The target is an OmpR/PhoB-type domain-containing protein from unclassified Candidatus Peregrinibacteria: MDILDFKSFTLDLVSRKLFVSGKYIYLRNKEFSLLEYFIKNIGKVLSRTRILEEVWDRNILCPTNTVDVHVSSLRKKIKSCKNVDFIRTVPCVGYVFEKNY

The starting binder is an antibody Fv: VH: DVQLKQSGPGLVQPSQSLSITCTVSGFSLTSYDVHWVRQSPGKGLEWLGVIWTGGNTHYNAAFISRLTISKDNSKSQVFFKMNSLQANDTGIYYCGRDTDYTAMGYWGQGTSVTVSS VL: DIQMTQTTSSLSASLGDRVTISCRASQDILGFLNWYQQKPDGTVKLLIYYTSNLASGVPSRFSGSGSGTDYSLTISNLEQEDIATYFCQQDLAAPLTFGGGTKLEIK

Predicted starting complex, target first:
């Protein structure tokens, strides 16, 4: 499957591009990788440390704020036109990607 | 100390190709993306494209038919090539490194390019 | 493409003044707005990212604000070193786009 359609947004896995309501939304490399990782783990609570290790390939000594910065940016980009929130913060733990249909 | 040093010809003849090398230091090309922008009198600052850490590229659609960005991680070099230059391609070309927050947190010194007949 | 407009292309002010530079997007950019400083020698540095966050090493006399389509950069207590051209830039949508710039000069 080369194109993933979540109604509010479309992710093209071949070109690595995000479209929200037909508009090409710029994703930084780590934002794309983060979104792809969330989609592979729909419904699973993912810790900041686990996200950092899997997406950034960094040890646990790296500051976790880079994960928070990228999640914040991604959350805004994927809900830009429809105001649908796919990413929920799990306090003191991390994040979870959820289908909101 | 993050630095991006640019080299390449300053004068290009019409219909020829422009090649610029951005040599980086203070960071690894396996960890950060490199963007290219240009500044011209007619169009101001224009984003041209990006090469991601893994080598995947994304180009401004207006330039995609004649632009190639590539890199050599072991040499810490990013290569910019644009074909079929015309007079309106005259300008200053910059490479830049991303940050956690922006596409162009650190800028190269710029390469002044003049396209003349 | 999202068009970025800085209607003031040149601005003169006195040392110590408070200066505000405006930037307008052709559509809502959700706060994905950065400010850059280009010195007369052509060197460029990031001043502000995501509307209002100061980049590392940037003096606190610089501040950013705005939302939706309307954004501004404010320089309080203008200093000689602030002679530069200031560009806004959106990074919500591809292609990334810049304003036309505002050249700041000291009277």
């Amino acid at each position: 499957m080369d194109i993933l359609d979540f109604k509010s947004f479309t992710l093209d896995l071949v070109s690595r591009k995000l479209f929200v309501s037909g508009k090409y939304i710029y994703l930084r490399n780590k934002e794309f990788s983060l979104l792809e990782y969330f989609i592979k783990n729909i419904g699973k609570v993912l810790s900041r440390t686990r996200i950092l290790e899997e997406v950034w390939d960094r040890n646990i000594l790296c500051p976790t704020n880079t994960v928070d910065v990228h999640v914040s940016s991604l959350r805004k980009k994927i809900k830009s036109c429809k105001n649908v929130d796919f990413i929920r913060t799990v306090p003191c733990v991390g994040y979870v990607f959820e289908k909101n249909y | 100390d993050v630095q991006l040093k640019q080299s390449g010809p300053g004068l290009v003849q019409p219909s020829q190709s422009l090649s610029i090398t951005c040599t980086v230091s203070g960071f690894s090309l396996t960890s950060y993306d490199v963007h290219w922008v240009r500044q011209s009198p007619g169009k101001g600052l224009e984003w041209l494209g990006v090469i991601w850490t893994g080598g995947n590229t994304h180009y401004n659609a207006a330039f995609i038919s004649r632009l190639t960005i590539s890199k050599d991680n072991s040499k810490s070099q990013v290569f910019f090539k644009m074909n079929s230059l015309q007079a309106n391609d005259t300008g200053i070309y910059y490479c830049g490194r991303d940050t956690d927050y922006t596409a162009m947190g650190y800028w190269g010194q710029g390469t002044s390019v003049t396209v003349s007949s | 493409d999202i068009q970025m407009t800085q209607t003031t292309s040149s601005l003169s002010a006195s040392l110590g003044d408070r200066v505000t530079i405006s930037c307008r997007a052709s559509q809502d950019i959700l706060g994905f707005l950065n400010w850059y400083q280009q010195k007369p020698d052509g060197t460029v540095k990031l001043l502000i990212y995501y509307t209002s966050n100061l980049a590392s090493g940037v003096p606190s006399r610089f501040s950013g604000s705005g939302s939706g389509t309307d954004y501004s950069l404010t320089i309080s207590n203008l200093e000689q070193e602030d002679i530069a051209t200031y560009f806004c830039q959106q990074d919500l949508a591809a292609p990334l786009t810049f304003g036309g710039g505002t050249k700041l000069e000291i009277k």

Numbering is sequential along each chain. Binder residues are marked HC (heavy chain) or LC (light chain), and unmarked residues are the target's. All structures and binding effects here are computed, not measured.

The site spans a strand bearing Arg16 and Lys17, a loop from Lys23 to Arg28, and helical residues including Asn29, His70 and Lys76. Initially, CDR-H2 covers Arg16, CDR-H3 reaches Arg28 and His70, and CDR-L3 forms backbone hydrogen bonds with Tyr24 and Tyr26. Each variant derives from, and is compared with, the template: the best design so far.

## Three light-chain positions

With LC Leu30Gly/Phe32Gln/Asp91Pro, predicted binding is greatly reduced. In the template, LC Leu30 rests on Ser80, LC Phe32 lies against Lys76 and Lys77, and LC Asp91 grazes Tyr26 and Lys77. The variant has no reliable docking arrangement. Lost hydrophobic surface or a proline-constrained CDR-L3 could be responsible, but the effects cannot be separated.

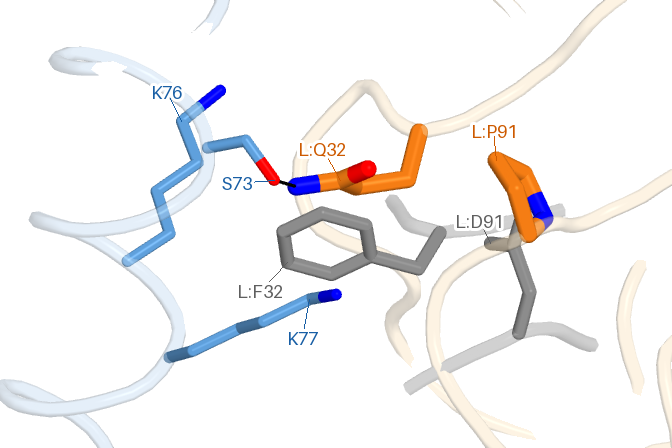
LC Phe32Gln/Asp91Pro near Ser73, Lys76 and Lys77, with old side chains gray, new ones orange and target residues blue. Throughout, dashed lines are the polar contacts of just the one model drawn; a bond that most other predictions lack is treated as absent in the text.

## HC position 50

HC Val50Ile leaves predicted binding essentially unchanged. Valine makes no consistent target contact, and the longer isoleucine only brushes Tyr26. Elsewhere, HC Asp33 gains a salt bridge with Arg16 while HC Thr53 loses its hydrogen bond to Asn29. The template is retained.

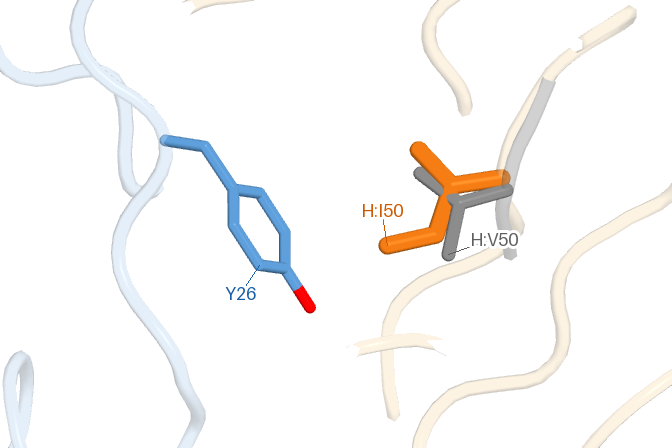
HC Val50Ile near Tyr26, with the old binder superposed on the new pose.

## HC position 102

Predicted binding is sharply reduced by HC Thr102Asp. The threonine only skims Arg28, and although aspartate might seem to complement arginine, the complex can no longer be placed with confidence. A second carboxylate close to HC Asp100 may disturb CDR-H3.

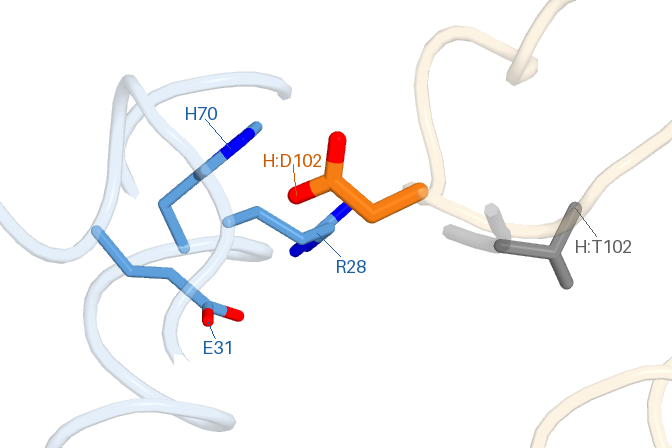
HC Thr102Asp near Arg28, Glu31 and His70, with the variant superposed on the earlier pose.

## HC positions 53, 58 and 101

For HC Thr53Arg/His58Pro/Tyr101Trp, predicted binding is greatly reduced. The original residues respectively hydrogen-bond to Asn29, lie against Arg16 and Lys17, and cover Val69. No dependable pose remains. Added bulk or a proline distorting CDR-H2 might explain this, though no substitution can be singled out.

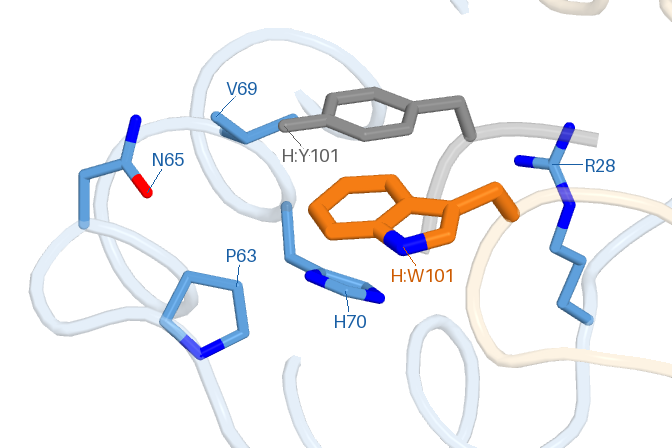
HC Tyr101Trp amid Arg28, Pro63, Asn65, Val69 and His70.

## LC position 92

LC Leu92Gly yields roughly unchanged predicted binding, so the template stands. Leucine sits against Ile25 and pairs its backbone with that of Tyr26, whereas glycine touches them only lightly. HC His35 also releases Tyr26, but HC Asp33 gains a hydrogen bond to Asn29, which may partly compensate.

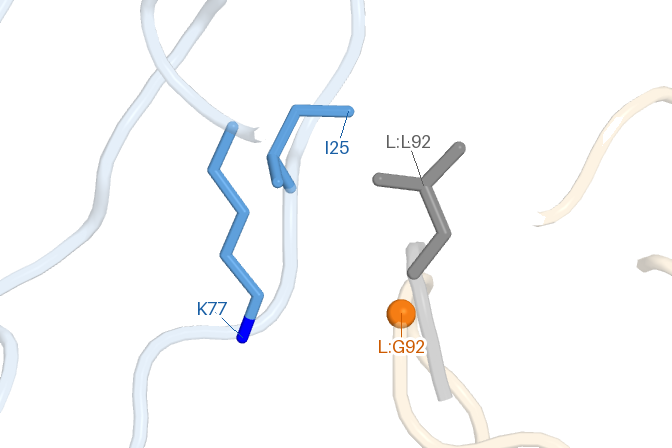
LC Leu92Gly beside Ile25 and Lys77.

## HC position 101

Predicted binding is reduced with HC Tyr101Asp. The tyrosine's contact with Val69 gives way to a backbone hydrogen bond to Arg28, and hydrogen bonds to Asn29 and Lys23 disappear elsewhere. A small charged side chain is probably a poor replacement for a ring against this nonpolar patch.

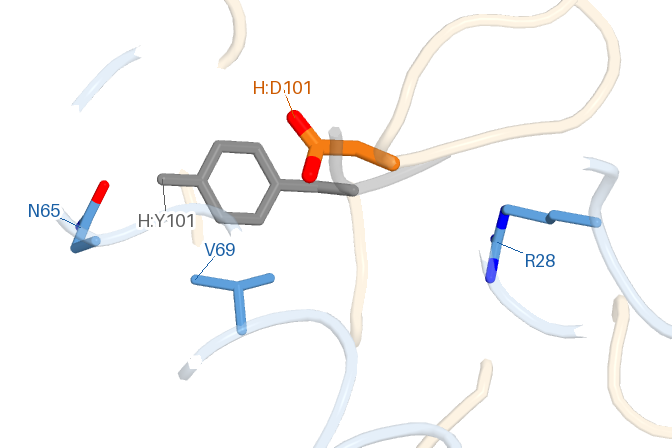
HC Tyr101Asp near Arg28, Asn65 and Val69.

## HC positions 33, 56 and 101

HC Asp33Asn/Asn56Gly/Tyr101Phe leads to markedly reduced predicted binding. In the template, these positions respectively graze Asn29, rest on Arg16 and cover Val69; the variant finds no convincing pose. It removes a charge, an amide side chain and a hydroxyl together, so the cause remains open.

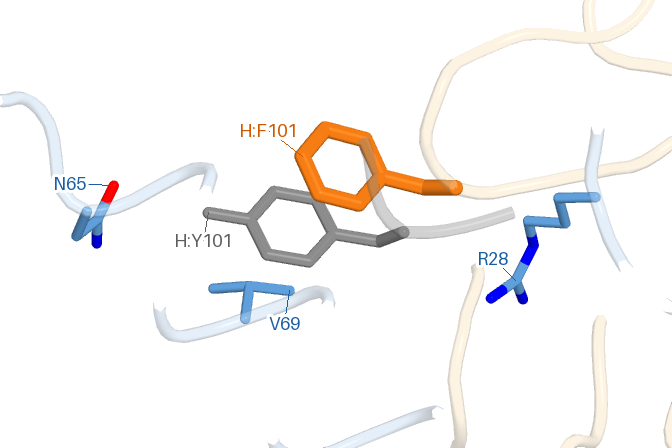
HC Tyr101Phe near Arg28, Asn65 and Val69.

## LC position 32

After LC Phe32Trp, predicted binding is about unchanged. The pose shifts, and the larger ring meets Arg28, Val69, His70 and Ser73 instead of Lys76 and Lys77. HC Asp100 gains hydrogen bonds to Trp56 and His70, while others to Tyr26 and Asn29 are lost. The exchange appears even, and phenylalanine stays.

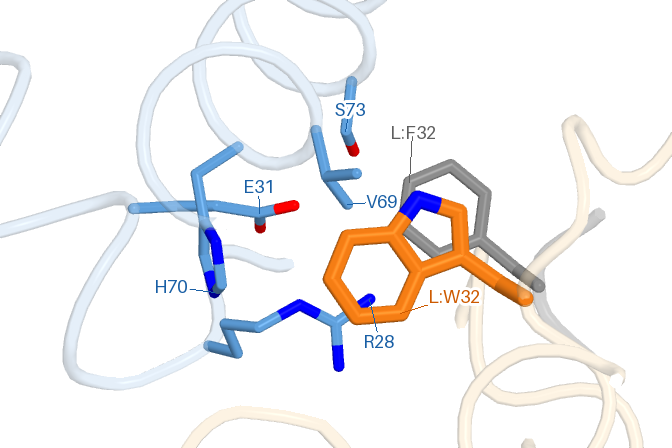
LC Phe32Trp with Arg28, Glu31, Val69, His70 and Ser73, the old binder superposed on the new pose.

## HC position 33

Predicted binding is greatly reduced by HC Asp33Trp. Aspartate makes only glancing contact with Asn29, yet with tryptophan the binder has no well-defined placement. The indole may crowd the interface, and it removes a negative charge near Arg16.

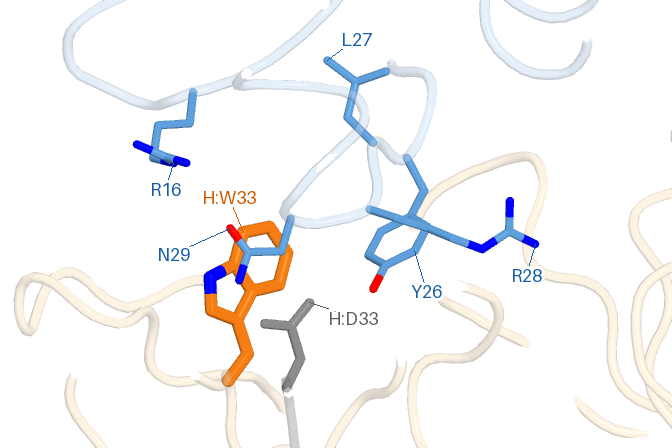
HC Asp33Trp among Arg16, Tyr26, Leu27, Arg28 and Asn29.

## HC position 52

With HC Trp52Tyr, predicted binding is improved, and this variant becomes the template. Tryptophan spans Arg16, Asn29 and Phe32, whereas tyrosine keeps only Arg16. Hydrogen bonds form from HC Ser31 to Asn29, HC Asn56 to Ser15 and HC Asp100 to His70, although HC Thr53 releases Asn29. The smaller ring may let the surrounding loops settle more favorably.

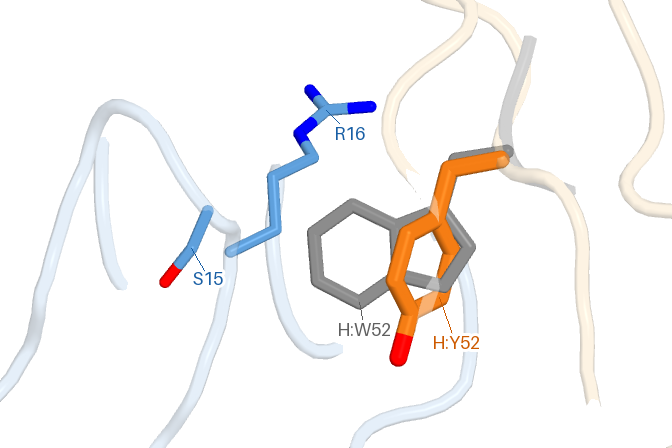
HC Trp52Tyr beside Ser15 and Arg16, with the old binder superposed on the new pose.

## LC position 91

LC Asp91Phe leaves predicted binding effectively unchanged and is not adopted. Both side chains make only marginal contact with Tyr26 and Lys77. Around Tyr26, HC Asp33 gains a hydrogen bond and HC Ala103 loses contact. The new ring apparently finds little surface to bury.

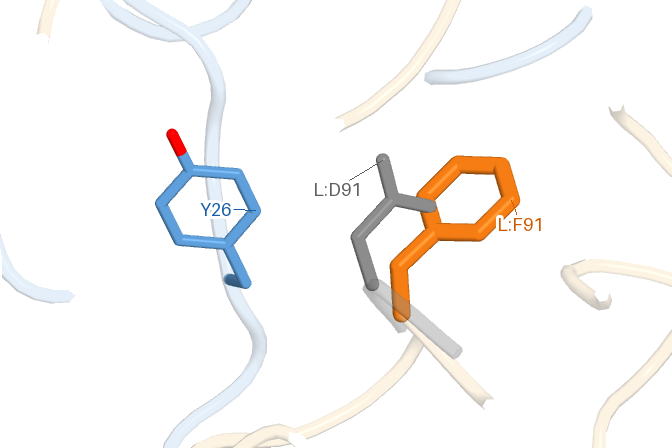
LC Asp91Phe near Tyr26.

## HC position 56

Predicted binding is improved by HC Asn56Ser, which is carried forward. Asparagine hydrogen-bonds to the backbones of Val14 and Ser15 and rests against the latter; serine keeps only the Val14 bond. A short hydroxyl side chain may fit this loop more easily, but the contacts alone do not explain the gain.

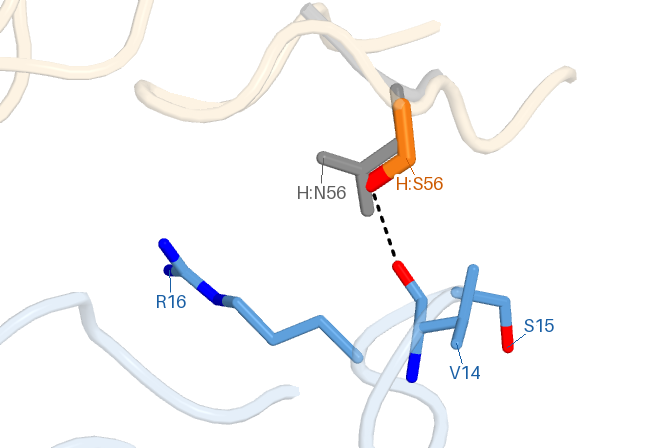
HC Asn56Ser alongside Val14, Ser15 and Arg16.

## HC position 57

For HC Thr57Ile, predicted binding is essentially unchanged. Either residue scarcely reaches Lys17, so the added hydrophobicity probably has no partner. Threonine is kept.

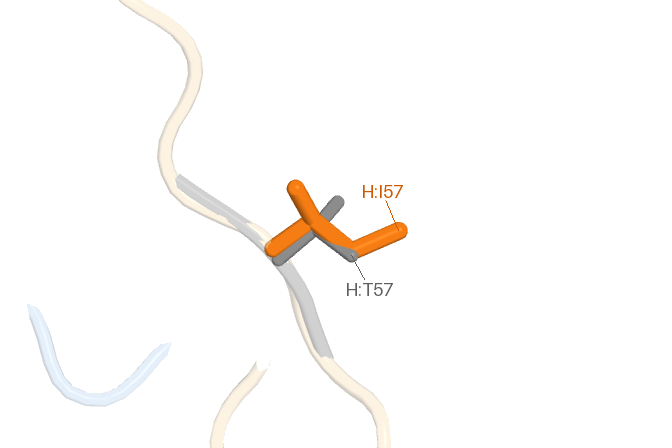
HC Thr57Ile, with no target residue close enough to be drawn.

## HC position 54 with LC positions 27 and 50

The combination HC Gly54Arg and LC Gln27Glu/Tyr50Thr gives improved predicted binding and becomes the template. HC Arg54 forms a salt bridge with Glu36, where glycine had no stable contact. LC Glu27 turns a hydrogen bond with Lys23 into a salt bridge. LC Thr50 gives up the tyrosine's hydrogen bond to Lys76 and just reaches Arg28, which LC Phe32 now lies against. Better charge pairing is a plausible cause, but credit belongs to the set.

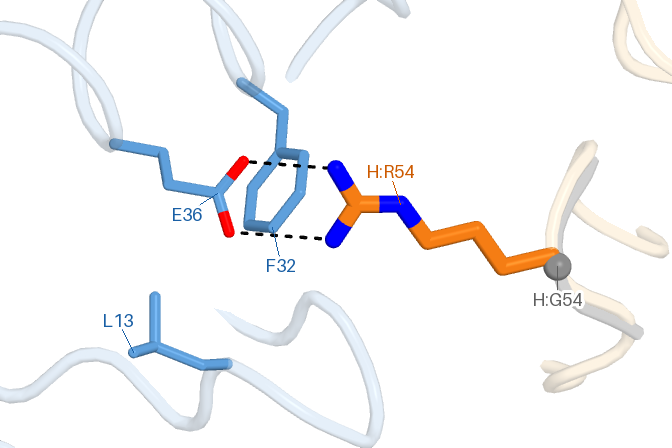
HC Gly54Arg near Leu13, Phe32 and Glu36.

## HC position 54

Predicted binding is about unchanged with HC Arg54Lys. Lysine keeps the positive charge but makes no lasting target contact, suggesting that the Glu36 salt bridge is not essential to the preceding gain. Arginine remains.

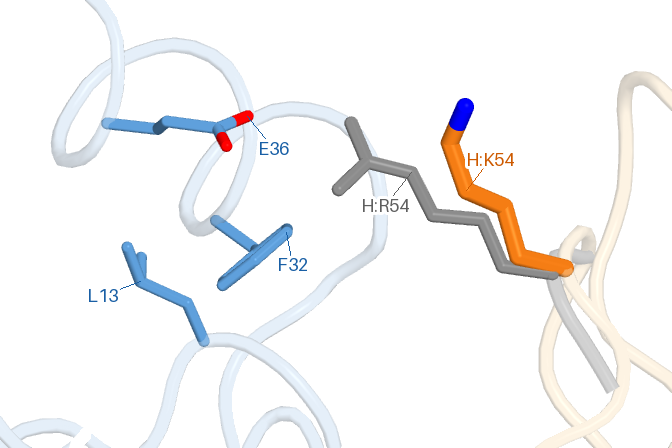
HC Arg54Lys near Leu13, Phe32 and Glu36.

## What the predictions favor

The best design carries HC Trp52Tyr/Gly54Arg/Asn56Ser and LC Gln27Glu/Tyr50Thr. Its modelled interface is confident, and its predicted binding is greatly improved over the start.

Its sequence is: VH: DVQLKQSGPGLVQPSQSLSITCTVSGFSLTSYDVHWVRQSPGKGLEWLGVIYTRGSTHYNAAFISRLTISKDNSKSQVFFKMNSLQANDTGIYYCGRDTDYTAMGYWGQGTSVTVSS VL: DIQMTQTTSSLSASLGDRVTISCRASEDILGFLNWYQQKPDGTVKLLIYTTSNLASGVPSRFSGSGSGTDYSLTISNLEQEDIATYFCQQDLAAPLTFGGGTKLEIK

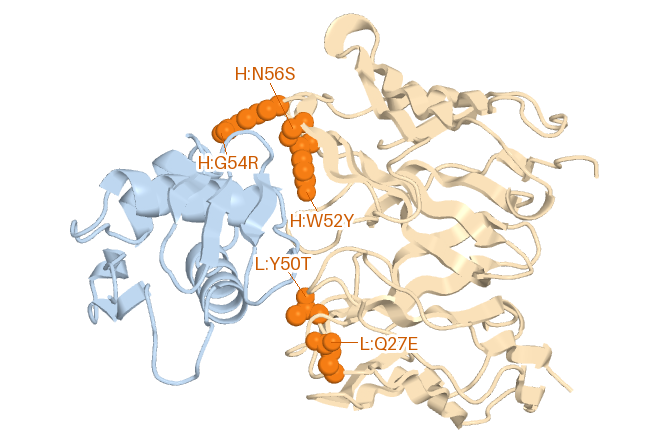
The final complex, with the target pale blue, the binder pale orange and side chains that differ from the start as orange spheres.

The modelled interface centers on the Tyr24–Arg28 loop. HC His35, HC Ala103 and LC Leu96 surround Tyr26, while LC Leu92 and LC Ala94 pair with the loop's backbone. On the helical side, HC Asp100 and HC Tyr101 engage His70, and LC Phe32 lies against Arg28, Ser73, Lys76 and Lys77.

The predictions favor tyrosine over tryptophan at HC 52 against Arg16, serine at HC 56 beside the Val14–Ser15 backbone, and tyrosine over aspartate at HC 101. Either aromatic residue tried suits LC 32. The final design also pairs charges: HC Asp33 with Arg16, LC Glu27 with Lys23, LC Asp91 with Arg28 and HC Arg54 with Glu36, although lysine serves about as well at HC 54 and none of these bridges is shown to be indispensable.

Extra hydrophobic bulk at HC 50, HC 57 or LC 91 brings no predicted benefit. The predictions argue against tryptophan at HC 33, aspartate at HC 101 or 102 and, less certainly, proline at HC 58 or LC 91, each tried only in combination.